# Nanobody mutations against an archaeal inosine-5'-monophosphate dehydrogenase

Target sequence, possibly one domain of the enzyme: METGVKAGDCMRRSLVTISEDASMYEAARVMTEAKVGGLLVTDSKKKIYAIMTDDDIVRKAVATKKMDLKVKDIASKPLVGVSASADINEAAKLMGQKNIKRLAVFDAGKIVGIMSERDIVRISPSLYDLIAEKEHLKQ

Starting nanobody: QVQLAESGGGLVQPGGSLRLSCSASGGDVDFLGMGWYRQAPGKQRELVASIFDILPASTNYADSVKGRFTISRDNVEKRVYLEMNNLKPEDTAVYYCNANNGLEDYWGQGTQVTVSS

In silico complex, binder last:
């Protein structure tokens, strides 16, 4: 099912990054200041290779009492992405298949944004069932 | 400090083949994406092919080169290649190597490809 809406049309264009060596506290502070729930993670050689989310902090550090972990220890790897020209149903399908709620969006050889489940649902609520149903069945 | 160097350009007859190579040196940097752009006289620089180190595996080609050009990369040696087959006069351009870490672009100086009978 094709919506006619492209990933580039509904993605968040502001790219906020965090070093893989950063603390949970620094990551949370950057999220708060930039008003984002997901950060692009850079390695020691400046390559973006992962996404870290507020949910990662809650579930992987706070809930487990491991607040001394670094971003690299809990970030969602590997980086998963779609073309900015891809239909958002392709993005939703990929999120369901990989059991993730955020994707990198790329165009013309570089990352141009981050797309979330929420961004998709805002445009096409029916795609939420595709994402959520896969997550439910895998539990 | 990062430097990209292209090689493999030249003069070729229509229908011929060339293999472009690009290597990265200098700096302590890894690349998320690598690719090739071209610019013909009086035209804007355009994407020819790109390859990303993401999942799912992602390669992109300009419509004009699909089926004729193949991009590949060697992440260990930090090289990118463009195999150009069945070359046409409209492929004549300066070809630029591009690499990026996901945020910043690095560019080579370009290599001339001329397709002429």
């Amino acid at each position: 099912m094709e919506t006619g809406v492209k990933a580039g049309d509904c993605m968040r264009r502001s790219l906020v990054t965090i070093s893989e060596d950063a603390s949970m506290y620094e990551a949370a502070r950057v999220m708060t200041e930039a008003k984002v729930g997901g950060l692009l993670v850079t390695d020691s050689k400046k390559k973006i290779y992962a996404i870290m989310t507020d949910d990662d902090i809650v579930r992987k550090a706070v809930a487990t009492k491991k607040m001394d972990l670094k971003v690299k220890d809990i970030a969602s790897k590997p980086l998963v992405g779609v073309s900015a020209s891809a239909d958002i149903n392709e993005a939703a399908k990929l999120m369901g298949q990989k059991n993730i709620k955020r994707l990198a969006v790329f165009d013309a050889g570089k990352i141009v944004g981050i797309m979330s489940e929420r961004d998709i649902v805002r445009i096409s609520p029916s795609l939420y069932d595709l994402i959520a149903e896969k997550e439910h069945l895998k539990q | 400090q990062v430097q990209l160097a292209e090689s493999g350009g030249g003069l070729v007859q229509p229908g011929g083949s060339l293999r472009l190579s690009c290597s990265a040196s200098g700096g302590d940097v890894d690349f998320l994406g690598m690719g090739w752009y071209r610019q013909a006289p009086g035209k804007q620089r355009e994407l020819v092919a790109s390859i990303f180190d993401i999942l799912p595996a992602s390669t992109n080609y300009a419509d004009s080169v699909k089926g004729r050009f193949t991009i590949s990369r060697d992440n260990v040696e930090k090289r990118v290649y463009l195999e150009m087959n069945n070359l046409k006069p409209e492929d004549t351009a300066v070809y630029y190597c591009n690499a990026n870490n996901g945020l910043e672009d690095y560019w080579g100086q370009g290599t001339q490809v001329t397709v002429s009978s």

The site combined a lysine-rich target loop (K45, K46, K47), a stretch running from L79 into a strand at G81, and a patch around F106 and K110. The nanobody's CDR1 lay against the lysine loop, CDR2 covered target L79, G81 and F106, and CDR3 reached target I48 and K110. Numbering is sequential along each chain, not by an antibody scheme.

All structures and changes in binding were computed, not measured. Each candidate was made from, and compared with, the best design so far, called the template.

## L55M and N100R

With L55M and N100R in the sequence, predicted affinity was lower. In CDR2, L55 had packed against target P78 and made backbone hydrogen bonds to L79 and G81. In CDR3, N100 had hydrogen-bonded to the backbone of target G109, a role that may suit a long arginine poorly. The candidate could not be placed reliably, leaving the cause uncertain.

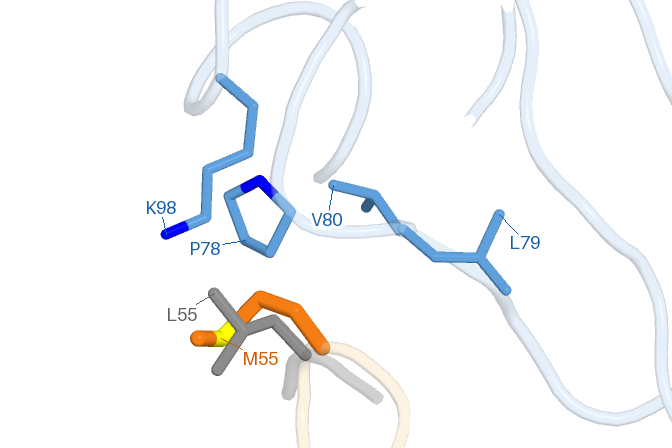
L55M near target P78, L79, V80 and K98, with the old side chain gray, the new one orange and target residues blue. Throughout, dashed lines are the polar contacts of just the one model drawn; only those that persist from model to model count as bonds in the text.

## L32D, P56E and N101T

Modelled engagement of the L32D, P56E and N101T candidate faded sharply, and no dependable pose emerged. Binder L32 had rested on target L79 and I111, and P56 on target L94, while N101 hydrogen-bonded to the backbone at target K46 and I48. Acids are costly to bury against hydrophobic residues, a plausible but untested explanation.

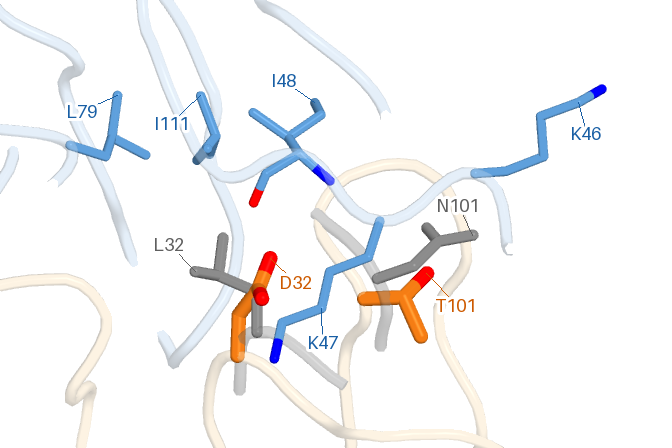
L32D and N101T with target K46, K47, I48, L79 and I111.

## L55E

The L55E candidate was predicted to bind more strongly and became the template. Glutamate kept leucine's backbone bonds and its contact with target P78, and added packing on V80 and K98 and a salt bridge to K98. Pairing with this helix lysine probably outweighed the loss of a backbone bond between binder D30 and target K45.

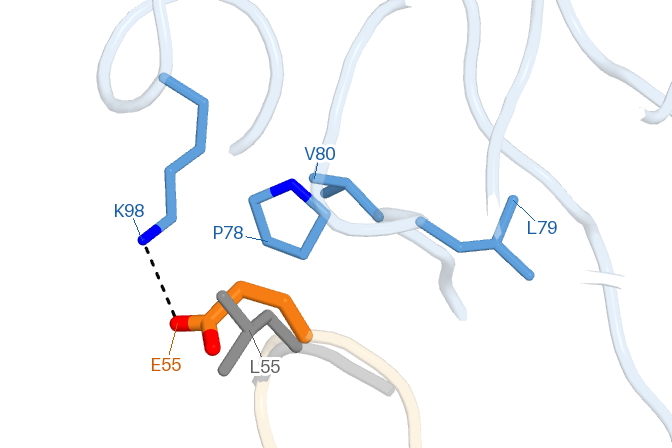
L55E beside target P78, L79, V80 and K98.

## D30E and L103N

D30E and L103N together lowered predicted affinity. In CDR1, the longer acid traded an unfavorable approach to target D43 for a salt bridge with K45. In CDR3, however, asparagine only grazed target T17 and I48, where leucine had packed. The lost packing may have outweighed the better charge pairing, though neither mutation was tested alone.

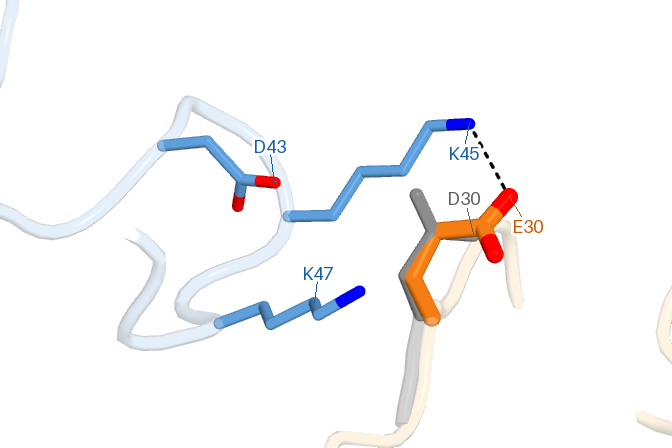
D30E among target D43, K45 and K47.

## P56V

With P56V, computed engagement weakened, and the template kept its proline. Valine still lay against target L94, and framework L47 gained contact with target A108. But binder I54 lost its packing on target V80 and G81, and E55 its packing on V80, suggesting that the neighboring CDR2 residues had settled less snugly.

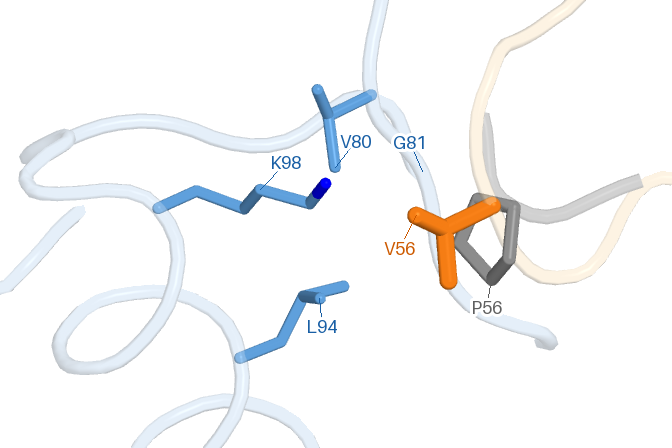
P56V with target V80, G81, L94 and K98.

## P56V, L103E and E104D

The candidate combining P56V, L103E and E104D bound more strongly in the prediction, and all three were carried forward. This time V56 left target L94 to pack on G81, V82 and F106. E103 kept contact with target T17 but not I48, and position 104 had no stable partner before or after.

Binder L32 shifted from target K47 and L79 to F106, F52 lost target K110, and framework Y37 and L47 met target A108. Since P56V alone had fared worse, the gain apparently required one or both CDR3 mutations, perhaps through this reseating.

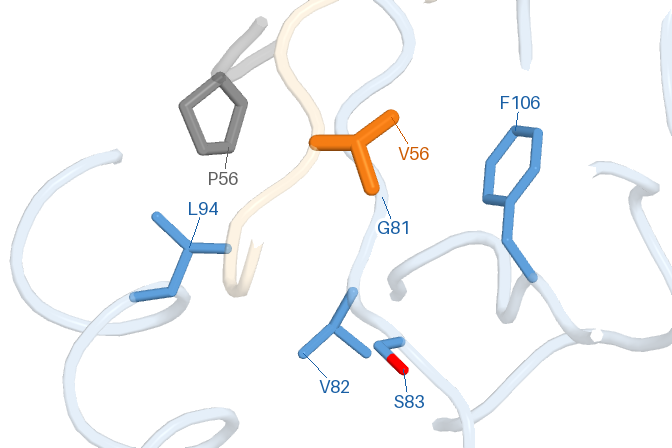
P56V with target G81, V82, S83, L94 and F106.

## F31Y, E55Y and S58N

Once F31Y, E55Y and S58N were introduced, predicted affinity fell steeply, with no trustworthy pose. Binder F31 had only brushed target K47, but E55 had paired with target K98 and S58 had hydrogen-bonded to target E90. Tyrosine cannot form that salt bridge, which may account for part of the drop.

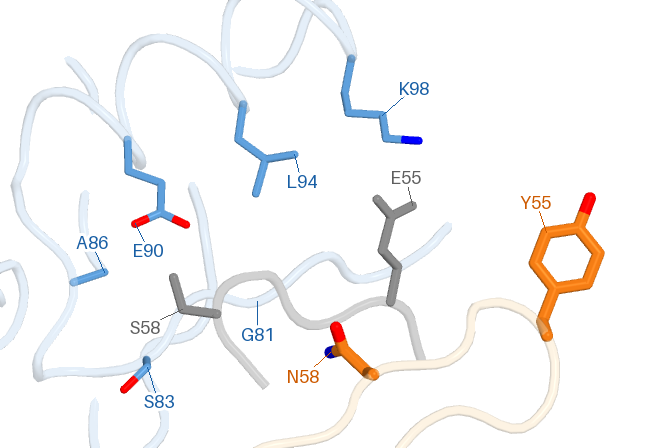
E55Y and S58N laid onto the template's pose, near target G81, S83, A86, E90, L94 and K98.

## S50T, V56I and S58T

S50T, V56I and S58T greatly weakened modelled engagement, leaving the binding position unresolved. Each added just one carbon to CDR2: at S50, which skimmed target G109; at V56, against target G81, V82 and F106; and at S58, beside target E90. One or more of these positions may have had little spare room.

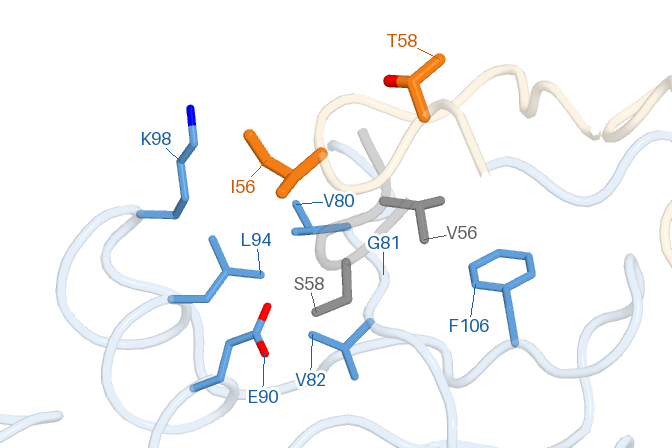
V56I and S58T with target V80, G81, V82, E90, L94, K98 and F106.

## D53W, V56L and E103V

The D53W, V56L and E103V candidate was predicted to bind far less strongly and had no reliable pose. Tryptophan removed the acid that had bridged to target K47, leucine enlarged a side chain nestled against the target strand, and valine replaced the glutamate on target T17. Lost charge pairing and crowding were both plausible causes.

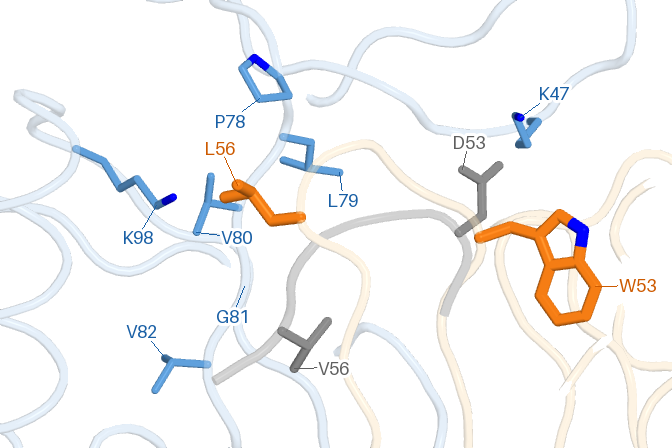
V56L and D53W laid onto the template's pose, near target K47, P78, L79, V80, G81, V82 and K98.

## F52W, N101K and D105I

With F52W, N101K and D105I, expected affinity was much lower and the complex could not be modelled convincingly. Binder F52 had packed on target F106 and G109, where tryptophan might not fit. N101K put a positive charge beside target K46 and K47, and D105I removed the partner of target K110. Any of these could have contributed.

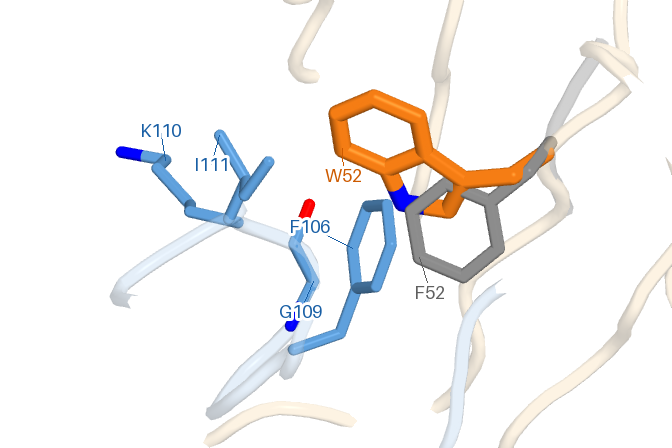
F52W laid onto the template's pose, beside target F106, G109, K110 and I111.

## A57V, N101D and D105E

Predicted engagement faded markedly with A57V, N101D and D105E, and no firm pose remained. In CDR2, A57 had made backbone bonds to target G81 and S83. The new acids looked compatible with the target lysines beside N101 and D105, so the earlier contacts offered no clear explanation.

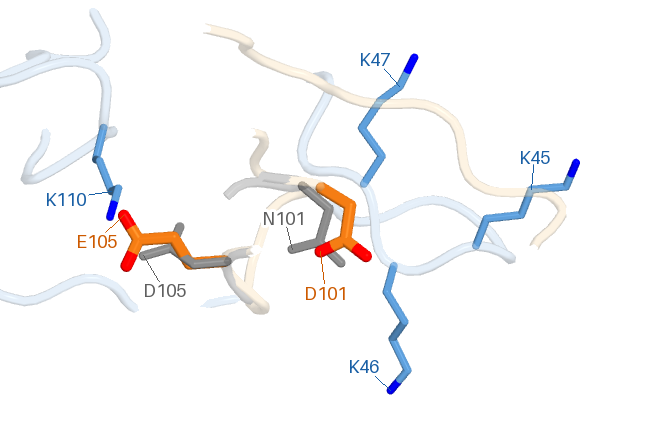
N101D and D105E laid onto the template's pose, near target K45, K46, K47 and K110.

## D28M and D53E

The D28M and D53E candidate bound far less strongly in the model, without a credible pose. Binder D28 had formed a salt bridge with target K45, and D53 with target K47. Methionine removed one charge, while glutamate kept the other but extended its reach, possibly spoiling the geometry.

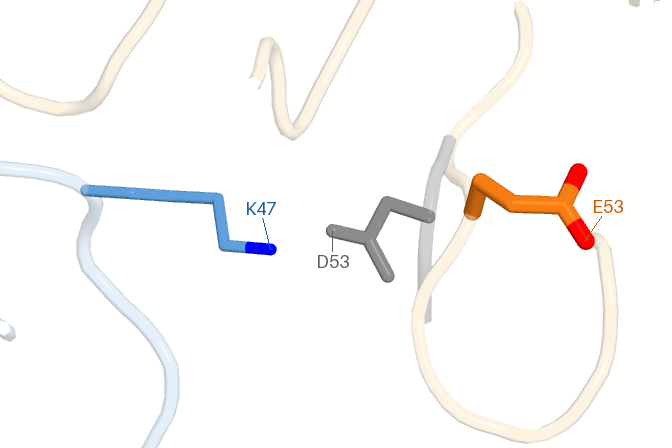
D53E laid onto the template's pose, beside target K47.

## A57V and S58G

A57V and S58G raised predicted affinity, and both entered the template. V57 kept the backbone bonds to target G81 and S83 and added packing on L94, a natural partner for a hydrophobic side chain. G58 gave up the hydrogen bond to target E90 and only grazed S83. The new packing may have driven the gain, or glycine may have let the loop settle. A57V was evidently tolerable here, despite its earlier showing with N101D and D105E.

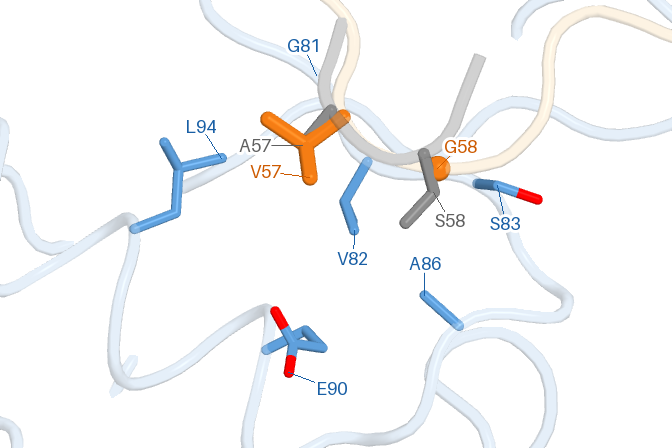
A57V and S58G with target G81, V82, S83, A86, E90 and L94.

## E55G and N101G

With E55G and N101G, computed engagement dropped sharply and the pose became uncertain. The mutations removed the binder side chains that had bridged to target K98 and packed on K46 and K47. Glycine's flexibility may also have loosened two segments that hydrogen-bonded to the target backbone.

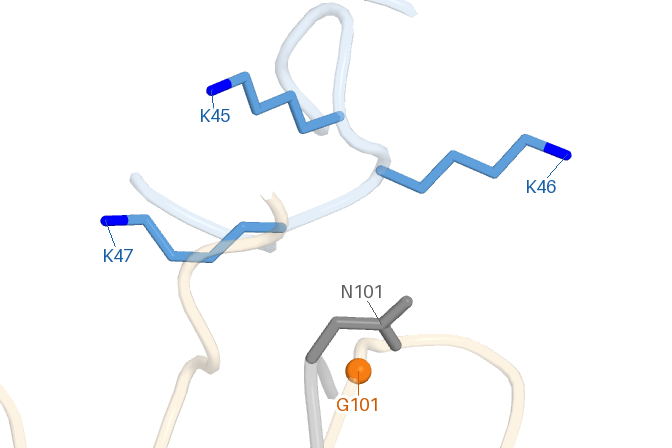
N101G laid onto the template's pose, beside target K45, K46 and K47.

## V57S

The V57S candidate was predicted to bind far less strongly than the template. Serine scarcely reached target L94, and the backbone bonds to G81 and S83 disappeared. Alanine and valine had both maintained those bonds, suggesting that a nonpolar side chain helped hold this segment against the target strand.

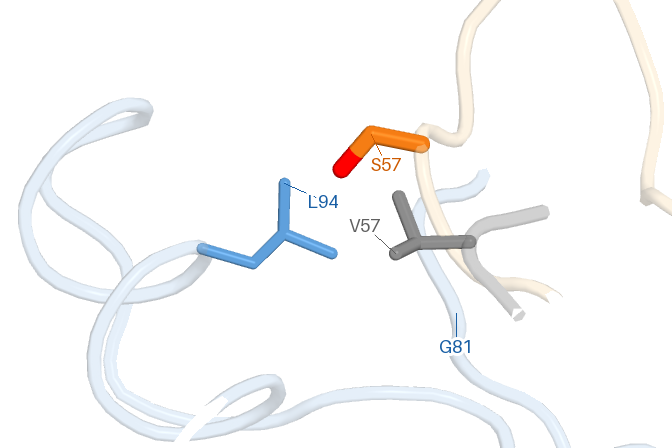
V57S near target G81 and L94.

## D28S

D28S left predicted affinity about the same, and the template was retained. Serine lost the salt bridge to target K45 and kept only a glancing contact, so that bridge probably contributed little. This also made D53E the likelier source of the drop seen with D28M, though methionine was never tested alone.

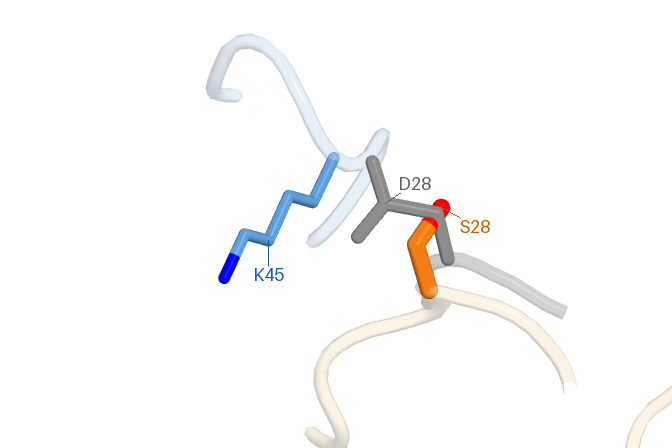
D28S beside target K45.

## The final design

The best design carried L55E, P56V, A57V, S58G, L103E and E104D. It was predicted to bind far better than the starting nanobody, with a confidently modelled interface.

Final sequence: QVQLAESGGGLVQPGGSLRLSCSASGGDVDFLGMGWYRQAPGKQRELVASIFDIEVVGTNYADSVKGRFTISRDNVEKRVYLEMNNLKPEDTAVYYCNANNGEDDYWGQGTQVTVSS

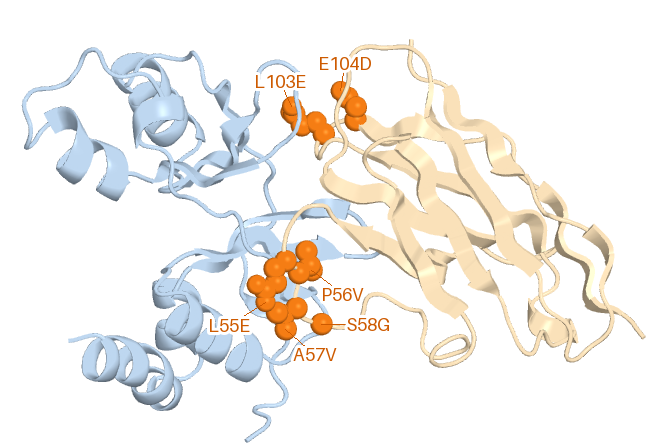
The final complex, with the target pale blue, the binder pale orange and side chains that differ from the start as orange spheres.

## What this target wants

The predictions favored a CDR2 bonded backbone to backbone with target G81 and S83, with an acid at binder position 55 facing target K98 and a small nonpolar side chain at 57, here valine on target L94. These two positions had the clearest single-mutation evidence. Binder L32, F52, I54 and V56 clustered on target F106, although V56 appeared only in an improved design when the CDR3 mutations accompanied it.

Around that core, the favored designs kept D53 against target K47, D105 against K110, and asparagines at 100 and 101 bonding to the target backbone. The acid at binder position 28 was dispensable.

The predictions argued against serine at 57 and, less certainly because mutations came in groups, against extra bulk at 52 or 56, acids on the hydrophobic patches, and replacing D53, N101 or D105, even with similar residues.